The target is a peptidoglycan-binding protein from Clostridium manihotivorum.

Target sequence: MTPQFVDWSTSASTIIARGGVIQKGDQGLSVRQVQIALNNYGHYGLSTDGIFGTATENAVRQFQFADPNIVQVDGIVGSESWNVLQNYL

Starting nanobody, numbered sequentially along the chain: QVQLQESGGGLVQAGGSLRLSCAASGNPISSYDIGWYRQAPGKEREFVAAILRDGLILYADSVKGRFTISRDNAKNTVYLQMNSLKPEDTAVYYCASKDNGYWGQGTQVTVSS

In silico complex, binder last:
């Protein structure tokens, strides 16, 4: 997995269904969807620019720590995190 | 496996301050991500603040600017300094390590007007 993946056509749900993750260095539709969901979940105030930078990574870690159903706190959106976040699009 | 014990709760008037302590035993506290949660009667437990093992500090929006979390590795303790307390801060405060699911017994904070 590379930190410079740019993909404006593939949704977060599709990436997760394919066994992928959404993380720092990624750009595209899936990142924008993560940012929207994070803002709705916890009012983190992210730009929804589809650029997964440090601010987005920190918001993911904050979400992962805050949510009682999430075990892994690593700043990476995998199936565990997306299973919760998808409900906040 | 880490064991956590909260202390420092009490009754305080609005605008006052309290400092909560989360003392660890069994393992170095610096090896764990440590957080504070709180639960008021009839409400869901909510996140307050955390200090992660790599030093990243997180706060809930409702406490930013008023609460400060810190860690003293020599005392194996995480602290939550709570300033400018409001009646809505009234809750049982829990210290927790998410890595192994351990929660303390909680310490009551009551803020009167």

All structures and binding effects described here are computed predictions; none has been measured.

What does L52F do, placing an aromatic ring in the binder's CDR2 loop?

Prediction: The variant is inferior by the score. Neither it nor the starting design docks reliably, so contacts cannot explain the difference. The starting design remains the baseline, the design on which edits are made.

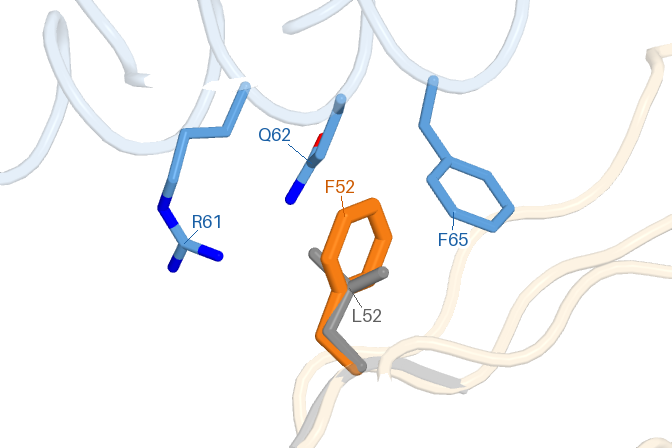
L52F near target R61, Q62 and F65, with the old binder laid onto the new pose, the old side chain gray, the new one orange and target residues blue. Only one of the repeated predictions is pictured each time, with dashes for its possible hydrogen bonds; only those that persist from model to model count as bonds in the text.

How does L52Y fare, with a hydroxyl on that ring?

Prediction: Predicted binding is reduced. Tyrosine can both pack and form hydrogen bonds, but the binder still has no dependable placement in which to judge either role. The baseline keeps L52.

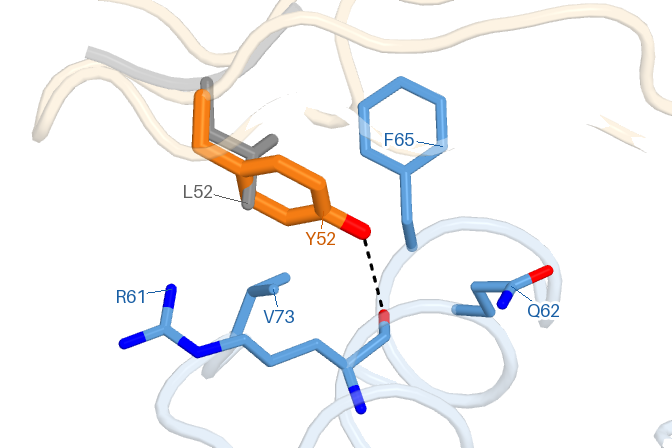
L52Y with target R61, Q62, F65 and V73.

What happens when S31L turns a small polar CDR1 residue into a larger hydrophobic one?

Prediction: This variant is inferior to the baseline by the score and is dropped. Its position on the target is too uncertain to suggest why.

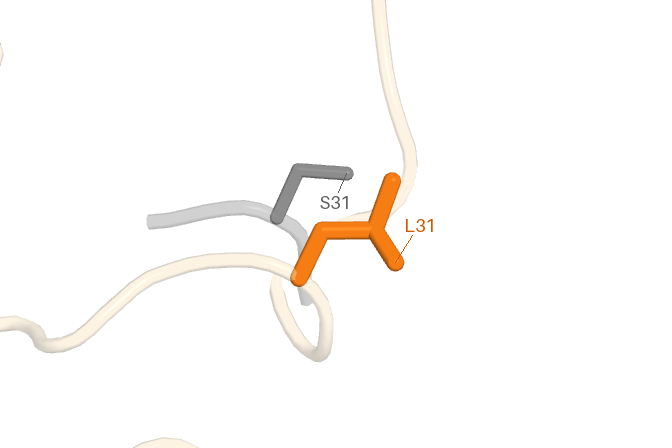
S31L, with no target residue near enough to be drawn.

What if K98L removes a positive charge from CDR3?

Prediction: The edit reduces predicted binding, so K98 stays. With no settled binding mode before or after, the loss cannot be traced to a contact.

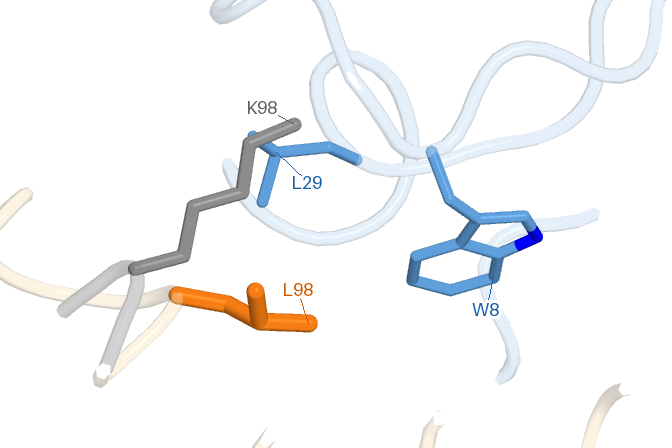
K98L near target W8 and L29, with the old binder laid onto the new pose.

What comes of pairing L58D, an acid in CDR2, with K98S, a short polar residue in CDR3?

Prediction: By the score, the pair is inferior, and neither edit is kept. Docking remains uncertain, and the two effects cannot be separated.

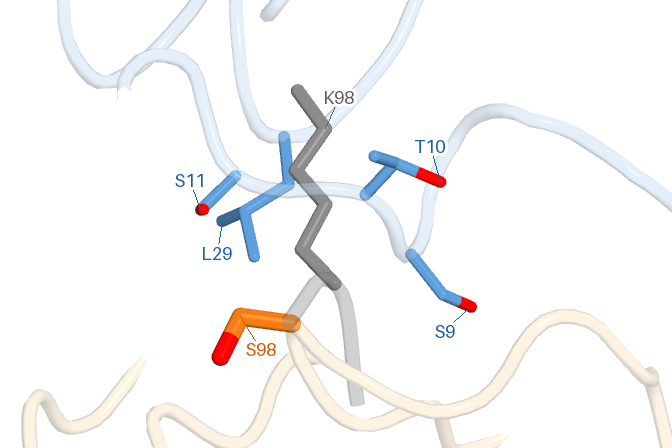
K98S near target S9, T10, S11 and L29, with the old binder laid onto the new pose.

How do the neighboring CDR2 edits I57L and L58H fare, one moving a side-chain branch and the other introducing a polar ring?

Prediction: Predicted binding is greatly improved, and this variant becomes the baseline. The binder now takes up a well-defined position. Its H58 forms a hydrogen bond with target Y44 and rests against Y44 and Q62, while the backbone of binder L57 hydrogen-bonds to target Q62.

Histidine plausibly suits this spot because it offers both a flat packing face and nitrogens for hydrogen bonding, which leucine lacks. The edits arrive together, however, so neither earns the credit alone.

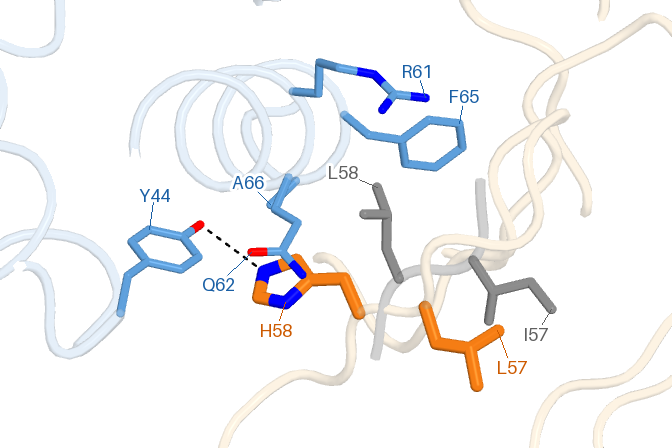
I57L and L58H with target Y44, R61, Q62, F65 and A66.

What follows when L56S shortens a CDR2 side chain and H58I makes another aliphatic?

Prediction: The variant is far inferior by the score and is set aside. Binder L56 lies against target N58, R61 and Q62, whereas S56 only grazes R61. Binder I58 meets target R61 and Q62 but loses the hydrogen bond to Y44.

The whole binder also shifts. It picks up contacts, including one from its L52 to target V73, but gives up others, including the hydrogen bond from its Y37 to the backbone of target F65. The gains apparently do not cover the losses.

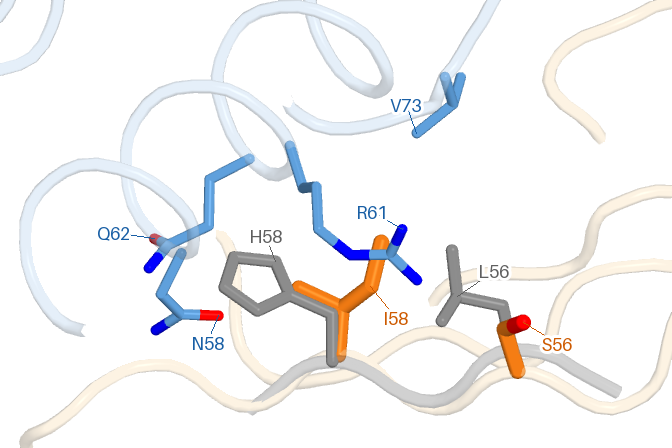
L56S and H58I near target N58, R61, Q62 and V73, with the old binder laid onto the new pose.

What is the effect of A50V, which adds two methyl groups in CDR2?

Prediction: Predicted binding is sharply reduced, and the baseline retains A50. Both side chains contact target F65. With valine, though, binder D33 and L52 lose that ring and binder D54 loses its salt bridge to target R61, while binder D99 gains a contact with target V73. The extra bulk may prevent neighboring residues from seating closely.

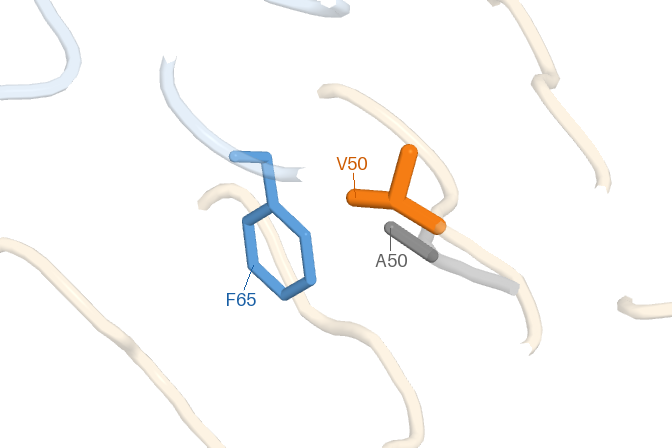
A50V beside target F65.

What if G35K puts a long, charged side chain in CDR1 while L57Y puts a ring in CDR2?

Prediction: The combination is far inferior by the score and is discarded. In the baseline, binder G35 just brushes target F65 and the L57 backbone bonds to target Q62; the variant has no reliable placement. Lysine may crowd F65, although the tyrosine could also be responsible.

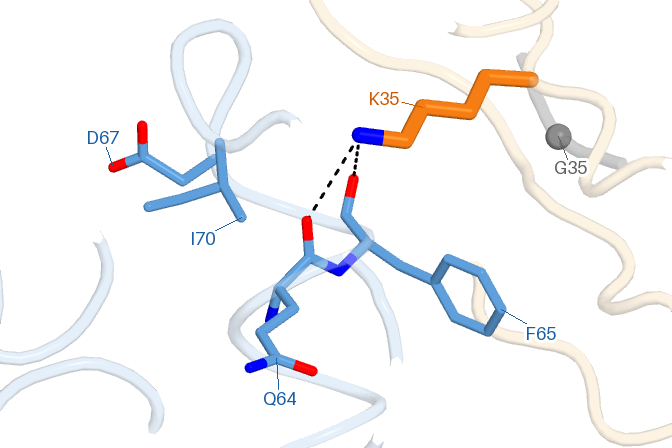
G35K with target Q64, F65, D67 and I70.

How does the binder respond to L57H in CDR2 together with K98M in CDR3?

Prediction: Predicted binding is greatly reduced, leaving the baseline as it is. Binder K98 lies along target F65 and hydrogen-bonds to the backbone of target Q64, F65, D67 and I70. Methionine has similar reach but no ammonium group to offer backbone carbonyls. That could explain why docking becomes uncertain, though L57H may contribute.

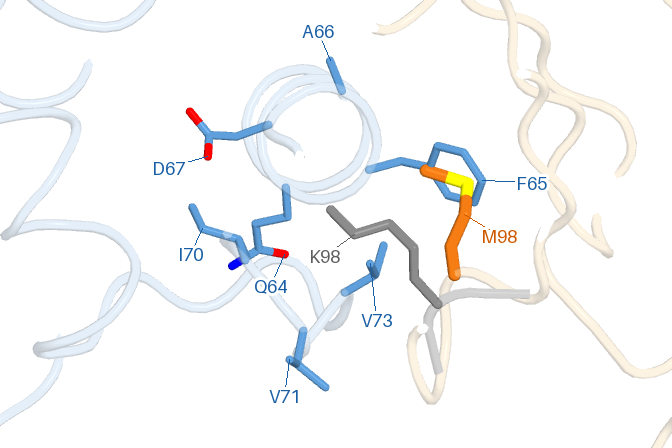
K98M near target Q64, F65, D67 and I70, with the variant laid onto the earlier design's pose.

What does L52F do in a baseline that carries L57 and H58?

Prediction: This time it is superior by the score, and F52 joins the baseline. Binder L52 contacts target R61 and F65; F52 keeps both and adds Q62, probably because its broader ring covers more surface. The same edit is unfavorable in the starting design, which suggests that its value depends on the rest of CDR2 holding it in place.

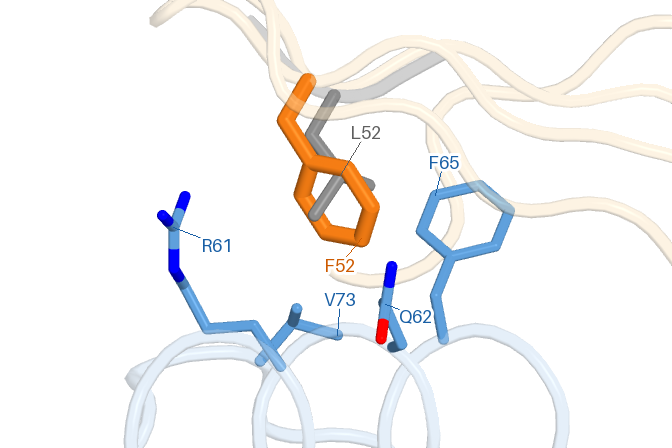
L52F with target R61, Q62, F65 and V73.

What results from combining L56E, a new negative charge, with the aliphatic H58I?

Prediction: Predicted binding is strongly reduced, and both edits are dropped. The baseline rests L56 against target N58 and Q62 and bonds H58 to target Y44, whereas the variant finds no dependable position. Isoleucine cannot supply that bond, and glutamate may be costly to shield from water.

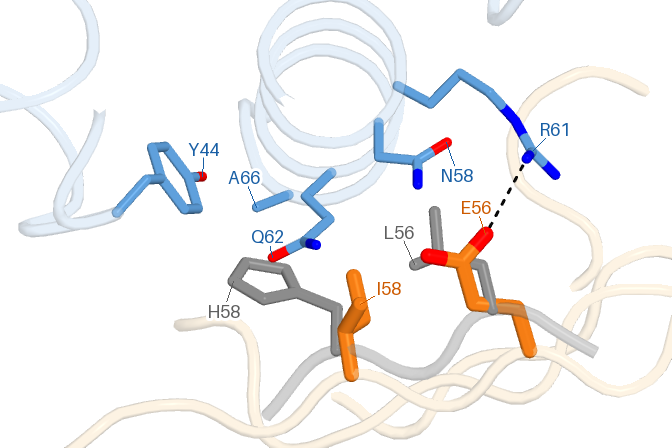
L56E and H58I with target Y44, N58, R61, Q62 and A66.

What about neutral amides at those positions, L56Q and H58N?

Prediction: This pair is also far inferior by the score and is not kept. The variant cannot be placed with confidence. Amides can form hydrogen bonds, but they may be poor substitutes for the packing of leucine on target N58 and Q62, or of histidine on target Y44 and Q62.

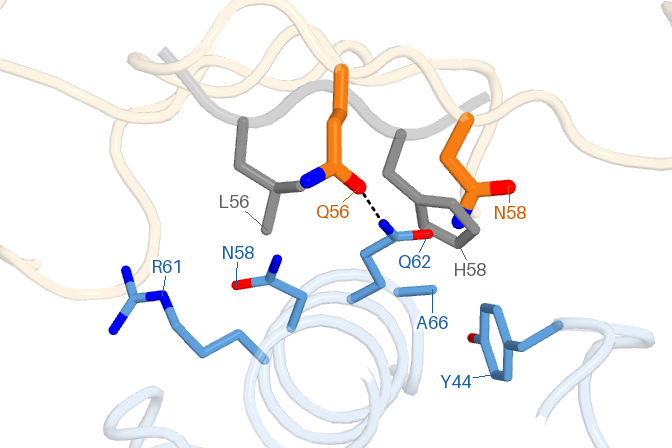
L56Q and H58N with target Y44, N58, R61, Q62 and A66.

How does L56W fare alone, offering a larger hydrophobic surface?

Prediction: It greatly reduces predicted binding, so L56 remains. Leucine's fit against target N58 and Q62 gives way to an uncertain binding mode. Because this is a single edit, it suggests that size or shape matters here and that hydrophobicity is not enough.

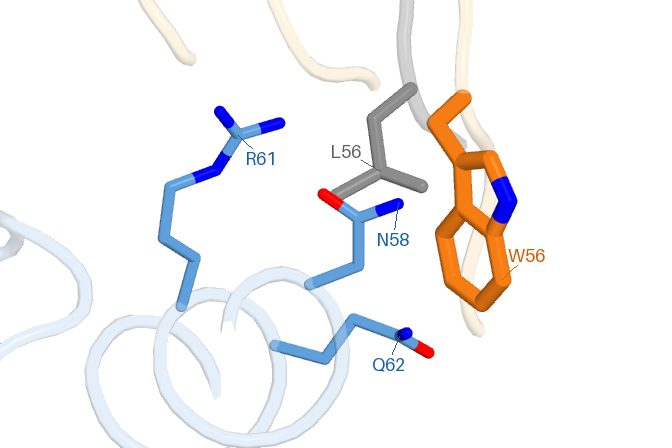
L56W with target N58, R61 and Q62.

What happens when F52W enlarges the ring at binder position 52?

Prediction: Tryptophan is far inferior by the score, and the baseline keeps F52. Phenylalanine spans target R61, Q62 and F65, while the variant no longer docks convincingly. The fused rings may be too large for that space.

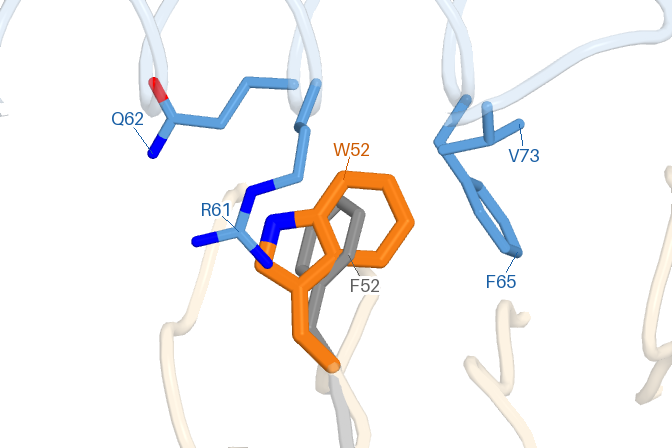
F52W near target R61, Q62, F65 and V73, with the variant laid onto the earlier design's pose.

What if F52I removes one CDR2 ring while H58Y enlarges another?

Prediction: Predicted binding is much reduced, and the baseline stands. Binder I52 retains target R61 and F65 but loses Q62. Binder Y58 lies against target Q62 and F65, leaving Y44 behind. The salt bridge from binder D54 to target R61 also disappears, as do the contacts of binder L56 with target N58 and Q62, so the disturbance seems to spread along the loop.

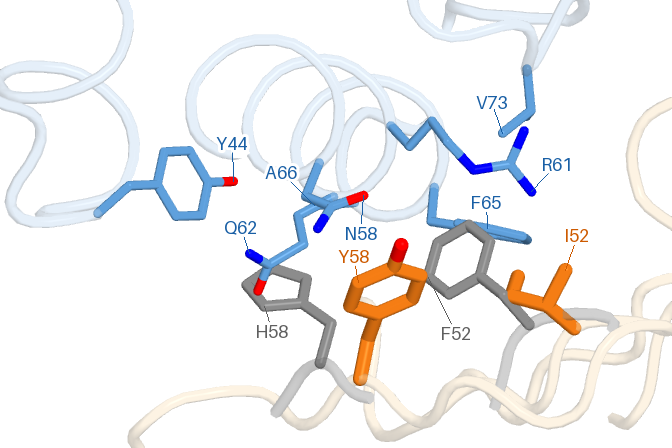
F52I and H58Y with target Y44, N58, R61, Q62, F65, A66 and V73.

What comes of trimming CDR1 with I34V while extending a CDR3 side chain with A96L?

Prediction: Predicted binding is improved, and both edits enter the baseline. Binder A96 scarcely reaches target F65, whereas L96 sits against it; position 34 only skims that ring either way. Binder Y37 gains a hydrogen bond to the backbone of target A66 and a contact with P68, and binder F52 reaches target V73. Fuller enclosure of F65 by leucine is a plausible reason, but no variant separates the two edits.

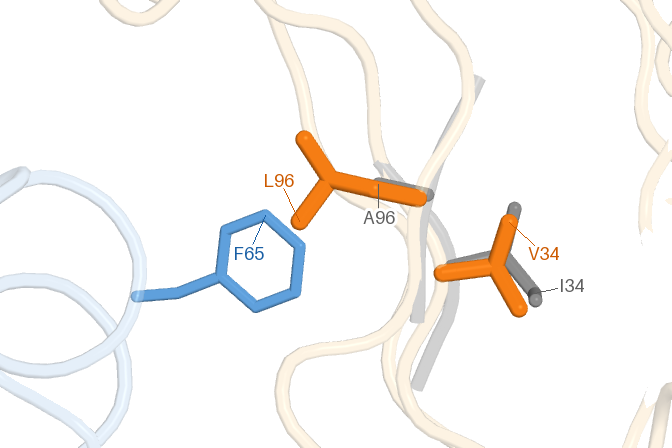
I34V and A96L beside target F65.

What does G35S do, adding a small polar side chain in CDR1?

Prediction: The variant is far inferior by the score, so G35 stays. Glycine makes only glancing contact with target F65, yet with serine the docking becomes unreliable. As with the variant containing G35K, there may be no room for a side chain beside that ring.

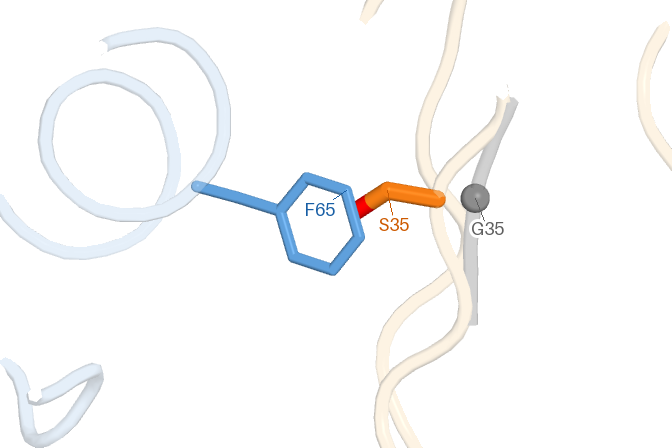
G35S beside target F65, with the variant laid onto the earlier design's pose.

The best design overall carries I34V, L52F, I57L, L58H and A96L. It is far superior to the start by the score, and its interface is predicted with confidence.

Final sequence: QVQLQESGGGLVQAGGSLRLSCAASGNPISSYDVGWYRQAPGKEREFVAAIFRDGLLHYADSVKGRFTISRDNAKNTVYLQMNSLKPEDTAVYYCLSKDNGYWGQGTQVTVSS

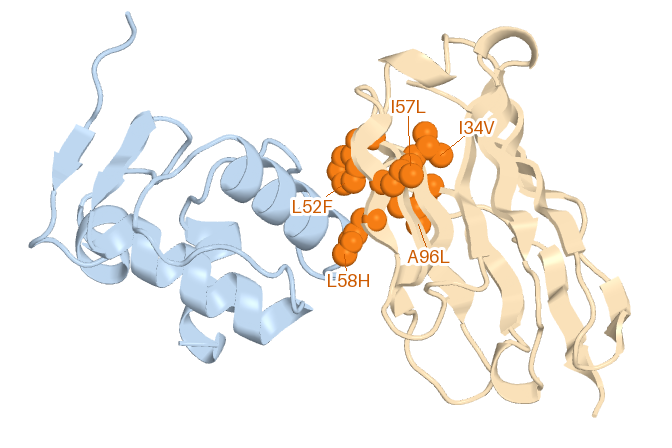
The final complex, with the target pale blue, the binder pale orange and side chains that differ from the start as orange spheres.

The predictions favor a binder that surrounds target F65, a ring presented on a helix. Binder D33, Y37, F47, A50, F52, L96 and K98 all contact it. Size appears to need matching position by position: glycine at 35, alanine at 50, phenylalanine at 52 and leucine at 96, the last tested only alongside V34.

Around that center, the favored design supplies specific polar partners. Binder K98 donates hydrogen bonds to the backbone of target Q64, F65, D67 and I70, and binder Y37 bonds to the backbone of target F65 and A66. The binder's acidic D54 and D61 pair with target R61 and H43, respectively. In CDR2, the predictions favor leucine at 56 against target N58 and Q62, leucine at 57 with its backbone bonded to target Q62, and histidine at 58 to pack and bond with target Y44.

They disfavor added bulk at binder positions 35 and 50, tryptophan at 52 or 56, and every tested variant that gives up H58 or K98.